Interviewer: The target is a PqqD family protein from Bacillaceae, with this sequence: MAIKINKHIIFHEEKNESMLINFVDNYMIGLDQVSTLIWKELMKDRDEIEIINYLAEKYQEDKKLLYKDVKEFLNDLEQAGVIKK

The starting binder is a nanobody, numbered sequentially along its chain: QVQLVESGGGSVQAGGSLRLSCAASGRTFSLNAMAWFRQAPGKERENVAVIKLRSGFRYYAESVKGRFTISRDNAKNTVYLQMNSLKPEDTAVYYCAAKEDPDLDFRKPANYDYWGQGTQVTVSS

Predicted complex (target, then binder):
Amino acid sequence: MAIKINKHIIFHEEKNESMLINFVDNYMIGLDQVSTLIWKELMKDRDEIEIINYLAEKYQEDKKLLYKDVKEFLNDLEQAGVIKK
Amino acid sequence: QVQLVESGGGSVQAGGSLRLSCAASGRTFSLNAMAWFRQAPGKERENVAVIKLRSGFRYYAESVKGRFTISRDNAKNTVYLQMNSLKPEDTAVYYCAAKEDPDLDFRKPANYDYWGQGTQVTVSS
Repeated sequence: MAIKINKHIIFHEEKNESMLINFVDNYMIGLDQVSTLIWKELMKDRDEIEIINYLAEKYQEDKKLLYKDVKEFLNDLEQAGVIKK
Repeated sequence: QVQLVESGGGSVQAGGSLRLSCAASGRTFSLNAMAWFRQAPGKERENVAVIKLRSGFRYYAESVKGRFTISRDNAKNTVYLQMNSLKPEDTAVYYCAAKEDPDLDFRKPANYDYWGQGTQVTVSS
């Protein structure tokens, strides 16, 4: 299922963290290191499963746990209006 | 049951800084998010900032973005609000809140299950 990023979102990365700014509604979202990696994969048009596989290899982590965490993060972005599924 | 205790409020002049703390105790393992809300006299309680406890996702309302930072000390179950470049319009009672259900909108006060008693922040000209 393709995920669409709201065209009003600006991404700024600094060190291990990043922020998303909606330049129309003017809110800001801060992302820690792992969430920043997920966001970067979304910008490459990667789907949820590709992101989970990437993170599982990178962190040597259980895919079932990663699925839950990635799904919650994407839901938070959708609730904020950053993405559409 | 979860108990939330705020501290760090006070009076400062415009341009100053304050750091609020919210210590959580009890069944904190069930919490999805913690947030700061504020209420000025005669106004509705409004969201200031939210932190999602698993992901570290942080949301900031327009009125405070770039000036306030929400953070968490995992070891102490404590959430902080660093408030910089304070303005008189930041004067309010600041409340710490926590919610369990990840599916409920994290910006709405009605969706929060636990509330602290609030700490006064006063910013003078």

How does it sit?

Designer: Structures and changes in binding all come from computation here, not from the lab. The binder's CDR2 lies across a strand and a helix of the target. Its Phe57 rests against the target's Ile29, Phe73, Asp76 and Leu77, while its Lys52 and Arg54 form salt bridges with Asp76 and Asp69. Binder residues Arg58 and Tyr60 pair backbone to backbone with the target's Gly30 and Met28. CDR3 gathers around the target's Gln79.

Interviewer: What happens with Phe57→Trp and Pro102→Arg in the binder?

Designer: Predicted affinity decreases sharply, and no reliable binding mode emerges. Tryptophan may be too bulky for phenylalanine's place between strand and helix. But replacing Pro102, which only grazes the target, could also loosen CDR3, so neither can be singled out.

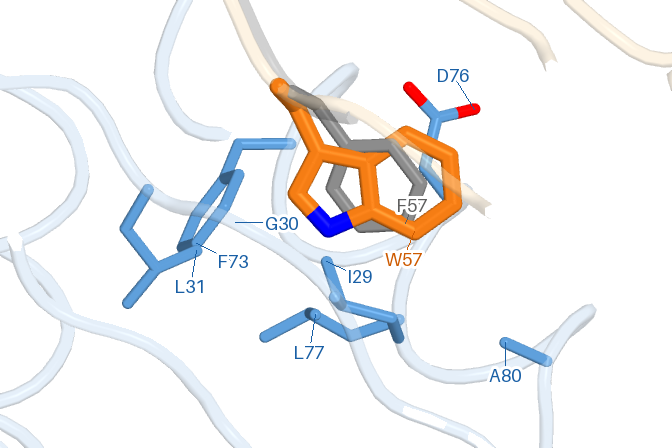
Phe57→Trp, old side chain in gray and new in orange, with target residues including Ile29, Phe73 and Leu77 in blue. Each close-up shows one of several predicted models, with close polar atoms joined by dashes; the description keeps to bonds found in a majority of the models.

Interviewer: And Arg58→Ile with Asp103→Asn?

Designer: That pair is computed to be strongly unfavorable. Both original residues bond through their backbones, Arg58 to the target's Gly30 and Asp103 to its Gln79. The replacements could in principle do likewise, but the variant cannot be placed with confidence, leaving the cause unclear.

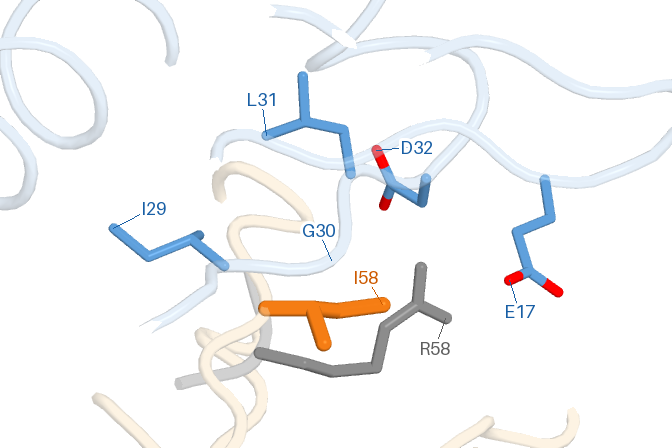
Arg58→Ile beside the target's Glu17, Ile29 and Gly30.

Interviewer: What about Arg107→Asn, in CDR3?

Designer: Predicted affinity decreases greatly. Arg107 donates a hydrogen bond to the backbone of the target's Gln79. Asparagine is probably too short to reach, though there is no trustworthy pose to confirm it.

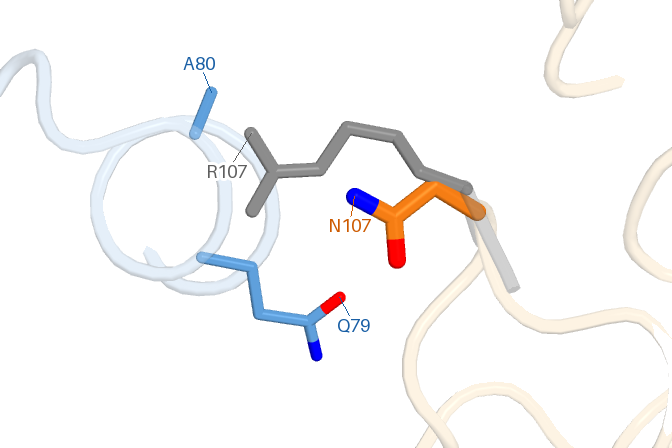
Arg107→Asn with the target's Gln79 and Ala80.

Interviewer: How do Arg54→Phe and Phe57→Asn fare together?

Designer: They are computed to be highly unfavorable, with no dependable pose. One removes the charge that pairs with the target's Asp69, and the other puts a small polar group against a mostly hydrophobic patch. Either could be responsible.

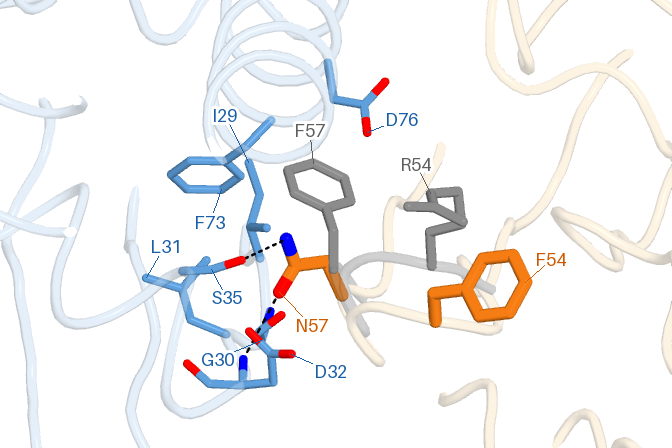
Phe57→Asn and Arg54→Phe, with target residues including Ile29, Phe73 and Asp76.

Interviewer: Suppose the replacements are Arg58→Glu and Asp103→Ser.

Designer: There is a large decrease in predicted affinity, and the binder's placement is uncertain. Glutamate would bring negative charge near the target's Glu17 and Asp32, which might repel it. Serine's effect on the backbone bond to Gln79 cannot be separated from that.

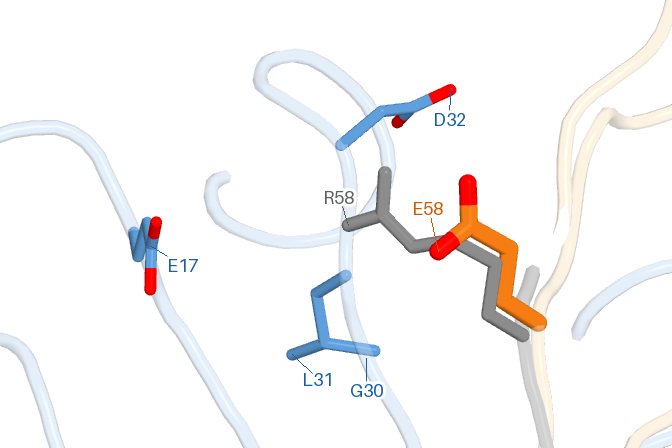
Arg58→Glu near the target's Glu17, Gly30 and Asp32.

Interviewer: And Arg58→Lys by itself?

Designer: It is computed to be very unfavorable, again without a credible pose. Lysine keeps the charge and could offer the target's Gly30 the same backbone bond, so the contacts do not explain this.

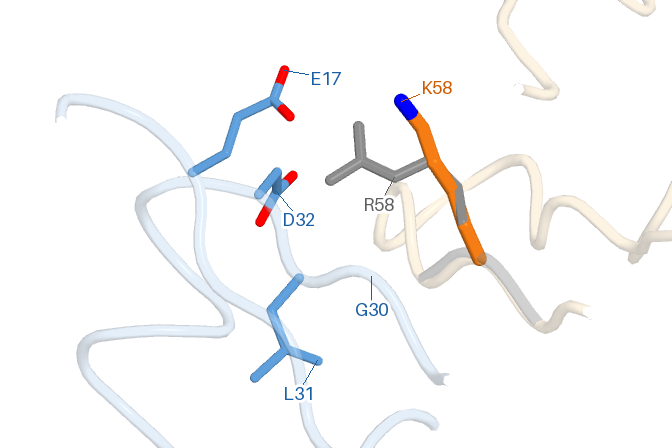
Arg58→Lys with the target's Glu17 and Gly30.

Interviewer: What do Gly56→Leu and Arg58→Gln do?

Designer: Predicted affinity decreases steeply. Gly56 only brushes the target's Gly30 and Asp32. Leucine adds hydrophobic bulk near that acid, while glutamine removes a positive charge from the residue paired with Gly30. With no convincing pose, both explanations remain guesses.

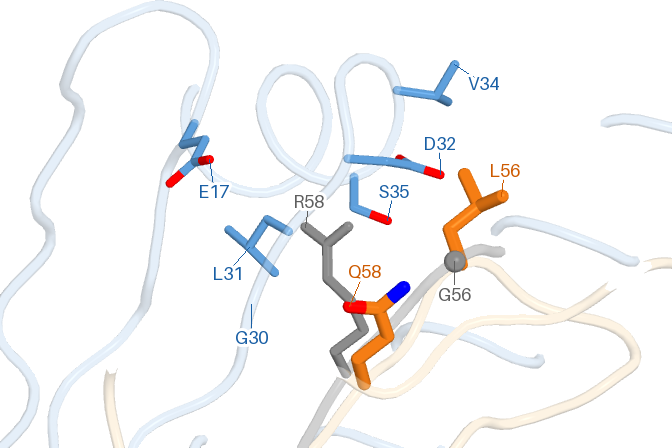
Arg58→Gln and Gly56→Leu near the target's Glu17, Gly30 and Asp32.

Interviewer: How about Ser55→Thr with Asp103→Arg?

Designer: Predicted affinity increases, and this variant becomes the current lead. Ser55 hardly meets the target, whereas threonine, with its extra methyl group, packs against the target's Glu72. Arg103 keeps the backbone hydrogen bond to Gln79, and its charge may better suit this acidic face. The two arrive together, so neither gets sole credit.

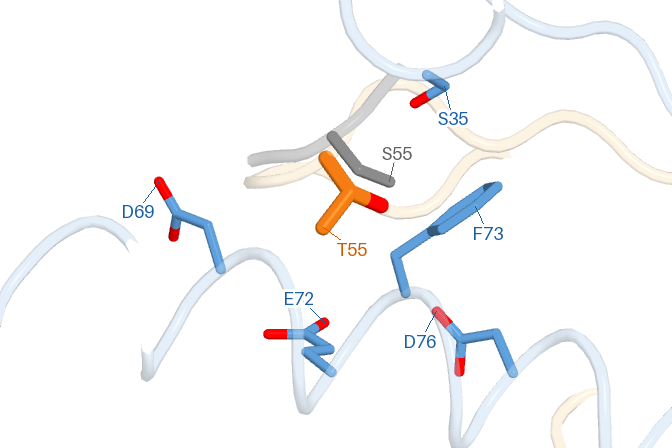
Ser55→Thr with the target's Glu72, Phe73 and Asp76.

Interviewer: On that background, what does Phe57→Met do?

Designer: It is computed to be favorable and joins the current lead. Methionine still lies against the target's Ile29 and Asp76, but gives up contact with Phe73. The binder's Thr55 now packs on Phe73 and hydrogen-bonds to Asp76, and its Arg54 settles against Glu72, while its Asn32 and Lys52 lose their bonds to Glu72. A flexible chain may let the loop seat itself better than a rigid ring does.

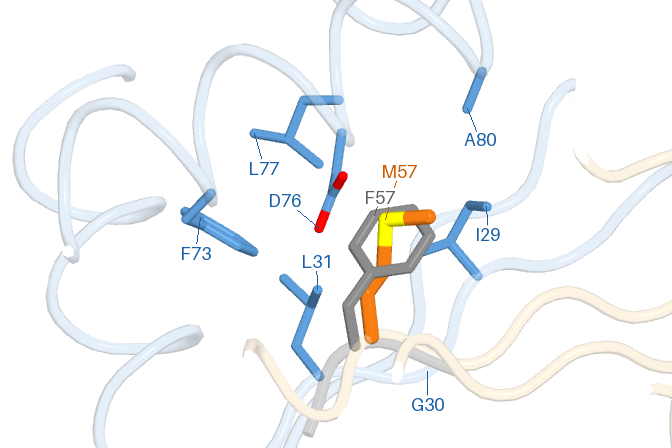
Phe57→Met among the target's Ile29, Phe73, Asp76 and Leu77.

Interviewer: What if Met57→Phe is combined with Arg58→Met?

Designer: Predicted affinity decreases, so the current lead stays. The ring regains the target's Phe73 and Leu77, but the binder's Thr55 loses Phe73 and its Arg54 loses Glu72, largely undoing that rearrangement. Met58 keeps the backbone pairing but lacks the salt bridge that Arg58 makes to the target's Glu17 in the current lead. Both changes may contribute.

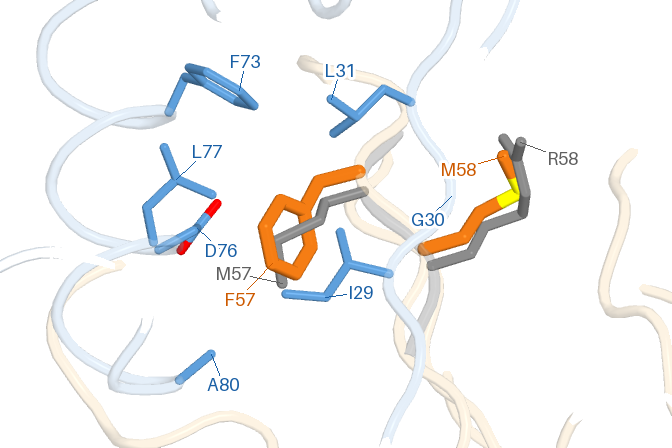
Met57→Phe and Arg58→Met, with the target's Ile29, Gly30, Phe73 and Leu77.

Interviewer: And Gly56→His?

Designer: This replacement is computed to be favorable, and it is carried forward. Glycine makes only glancing contact with the target's Gly30, while histidine reaches Asp32 and hydrogen-bonds to it. A polar side chain seems to make use of an acid that the loop otherwise leaves unpaired.

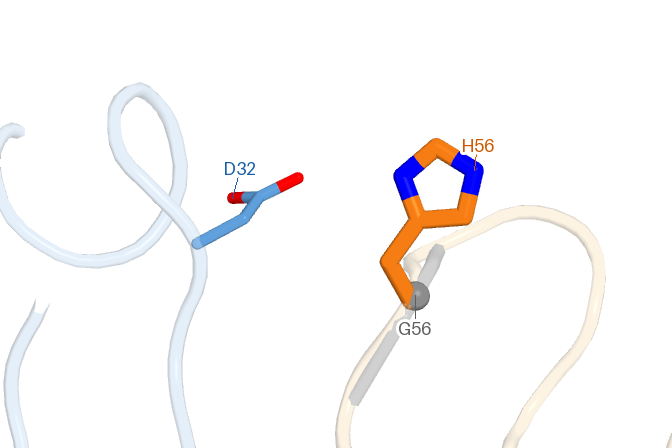
Gly56→His with the target's Asp32.

Interviewer: What comes of Met57→Asn plus Arg58→Tyr?

Designer: A large decrease in predicted affinity. Asparagine finds hydrogen bonds to the target's Ser35 and Asp32 backbone, and touches Leu31 and Phe73, but abandons methionine's packing on Ile29, Asp76 and Leu77. The binder's Thr55 loses Phe73 and Asp76, and Tyr58 has no salt bridge to Glu17. The new polar bonds apparently cannot make up for these combined losses.

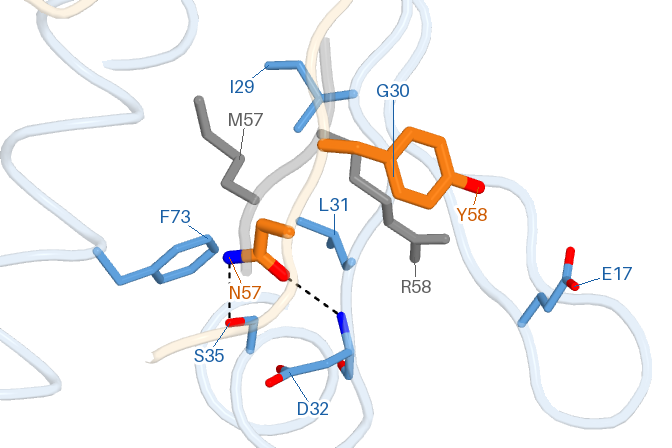
Met57→Asn and Arg58→Tyr, with the target's Glu17, Ile29, Asp32 and Ser35.

Interviewer: How does His56→Arg compare?

Designer: Predicted affinity is essentially unchanged, and histidine stays. Arginine loses the hydrogen bond to the target's Asp32 and only skims that residue and Gly30. So the bond itself may be dispensable. Perhaps a nearby positive charge compensates, or simply replacing glycine steadies the loop.

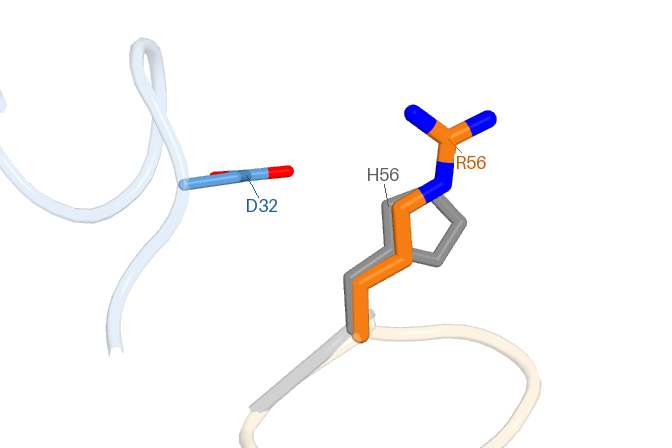
His56→Arg beside the target's Asp32.

Interviewer: And Arg58→Val?

Designer: It is computed to be unfavorable. Valine preserves the backbone bond and packing with the target's Gly30, but cannot form the salt bridge to Glu17. The binder's Lys65 also loses a hydrogen bond to the target's Asn26. Backbone pairing alone seems insufficient at this position.

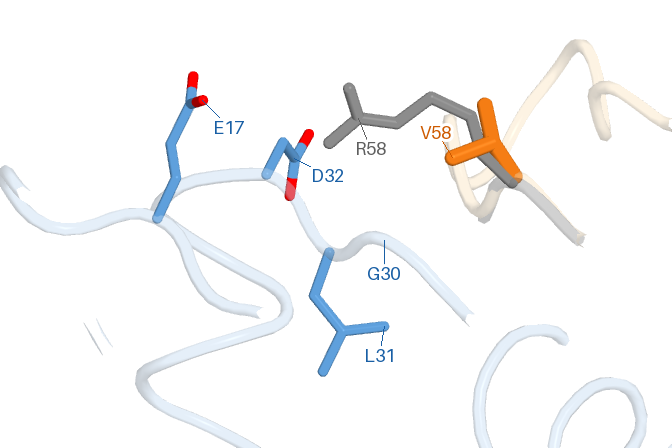
Arg58→Val with the target's Glu17 and Gly30.

Interviewer: What is the effect of Arg54→His?

Designer: Predicted affinity holds about level, so the current lead is kept. Arginine forms salt bridges with the target's Asp69 and Glu72, but also sits near its positively charged Lys68. Histidine gives up the bridges, avoids that repulsion, and still packs against Glu72 with a hydrogen bond, which may even things out. The bond from Lys65 to Asn26 disappears here too, evidently at little cost.

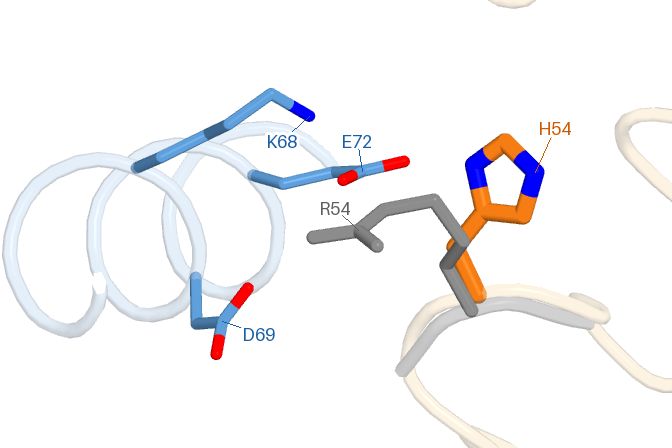
Arg54→His with the target's Lys68, Asp69 and Glu72.

Interviewer: And Arg54→Asp?

Designer: Here predicted affinity decreases, and arginine stays. Aspartate loses both salt bridges and the packing, and places its negative charge near the target's Glu72. The Lys65 bond is lost as well, but since histidine tolerates that, repulsion and lost contact with Glu72 are likelier causes.

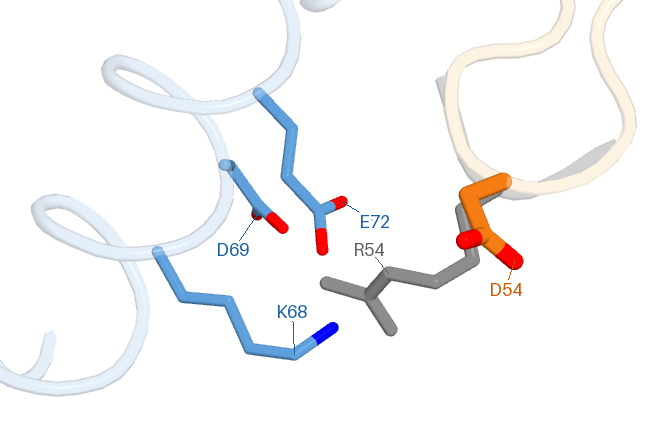
Arg54→Asp near the target's Lys68, Asp69 and Glu72.

Interviewer: What does Arg58→Lys do in the current lead?

Designer: It is computed to be roughly neutral, and is not adopted. Lysine keeps the backbone bond and packing with the target's Gly30, though the salt bridge to Glu17 goes. Compared with valine, this suggests that a long, positive side chain matters more than that particular bridge. The same replacement is very unfavorable in the starting design, so tolerance seems to depend on the rest of the interface.

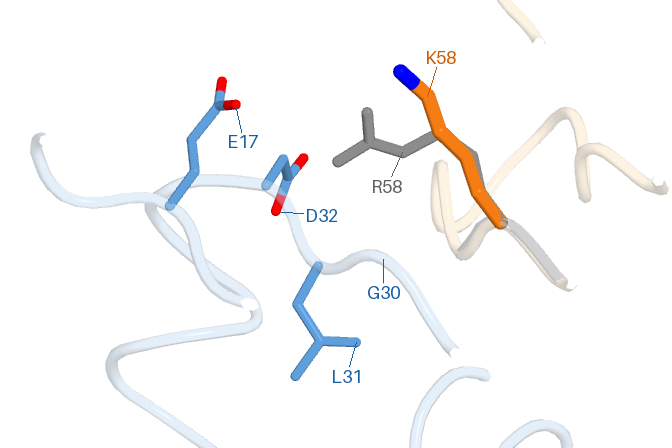
Arg58→Lys beside the target's Glu17, Gly30 and Asp32.

Interviewer: Which design comes out best overall?

Designer: The one carrying Ser55→Thr, Gly56→His, Phe57→Met and Asp103→Arg. Its predicted affinity is far higher than that of the starting design, and its interface is modelled with confidence. Its sequence is: QVQLVESGGGSVQAGGSLRLSCAASGRTFSLNAMAWFRQAPGKERENVAVIKLRTHMRYYAESVKGRFTISRDNAKNTVYLQMNSLKPEDTAVYYCAAKEDPRLDFRKPANYDYWGQGTQVTVSS

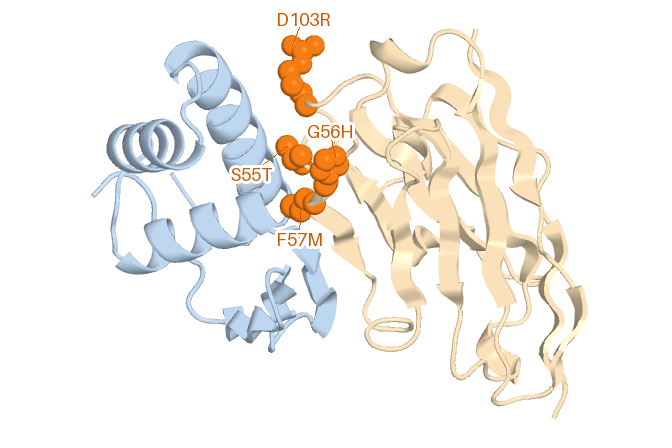
The whole final complex, target in pale blue and binder in pale orange, with side chains that differ from the start as orange spheres.

Interviewer: So what does this target want from a binder?

Designer: The predictions favor a CDR2 that pairs with the target's strand and presents positive or hydrogen-bonding groups to its acids. Binder positions 58 and 60 supply the backbone pairing with Gly30 and Met28, and 58 does best as arginine, or lysine in the improved design. Position 57 favors flexible, hydrophobic methionine against the target's Ile29, Asp76 and Leu77, with Thr55 alongside reaching Glu72 and Phe73. Positions 54 and 56 each accept arginine or histidine, facing the target's Glu72 and Asp32 respectively. The best design also keeps its Lys52 paired with Asp76, and its CDR3 on Gln79 through Arg107 and the backbone of Arg103.

The predictions argue against an acid at 54, an uncharged residue such as valine at 58, and shortening Arg107 to asparagine. Tryptophan or asparagine at 57 and an acid at 58 also look risky, though each appears only alongside another replacement.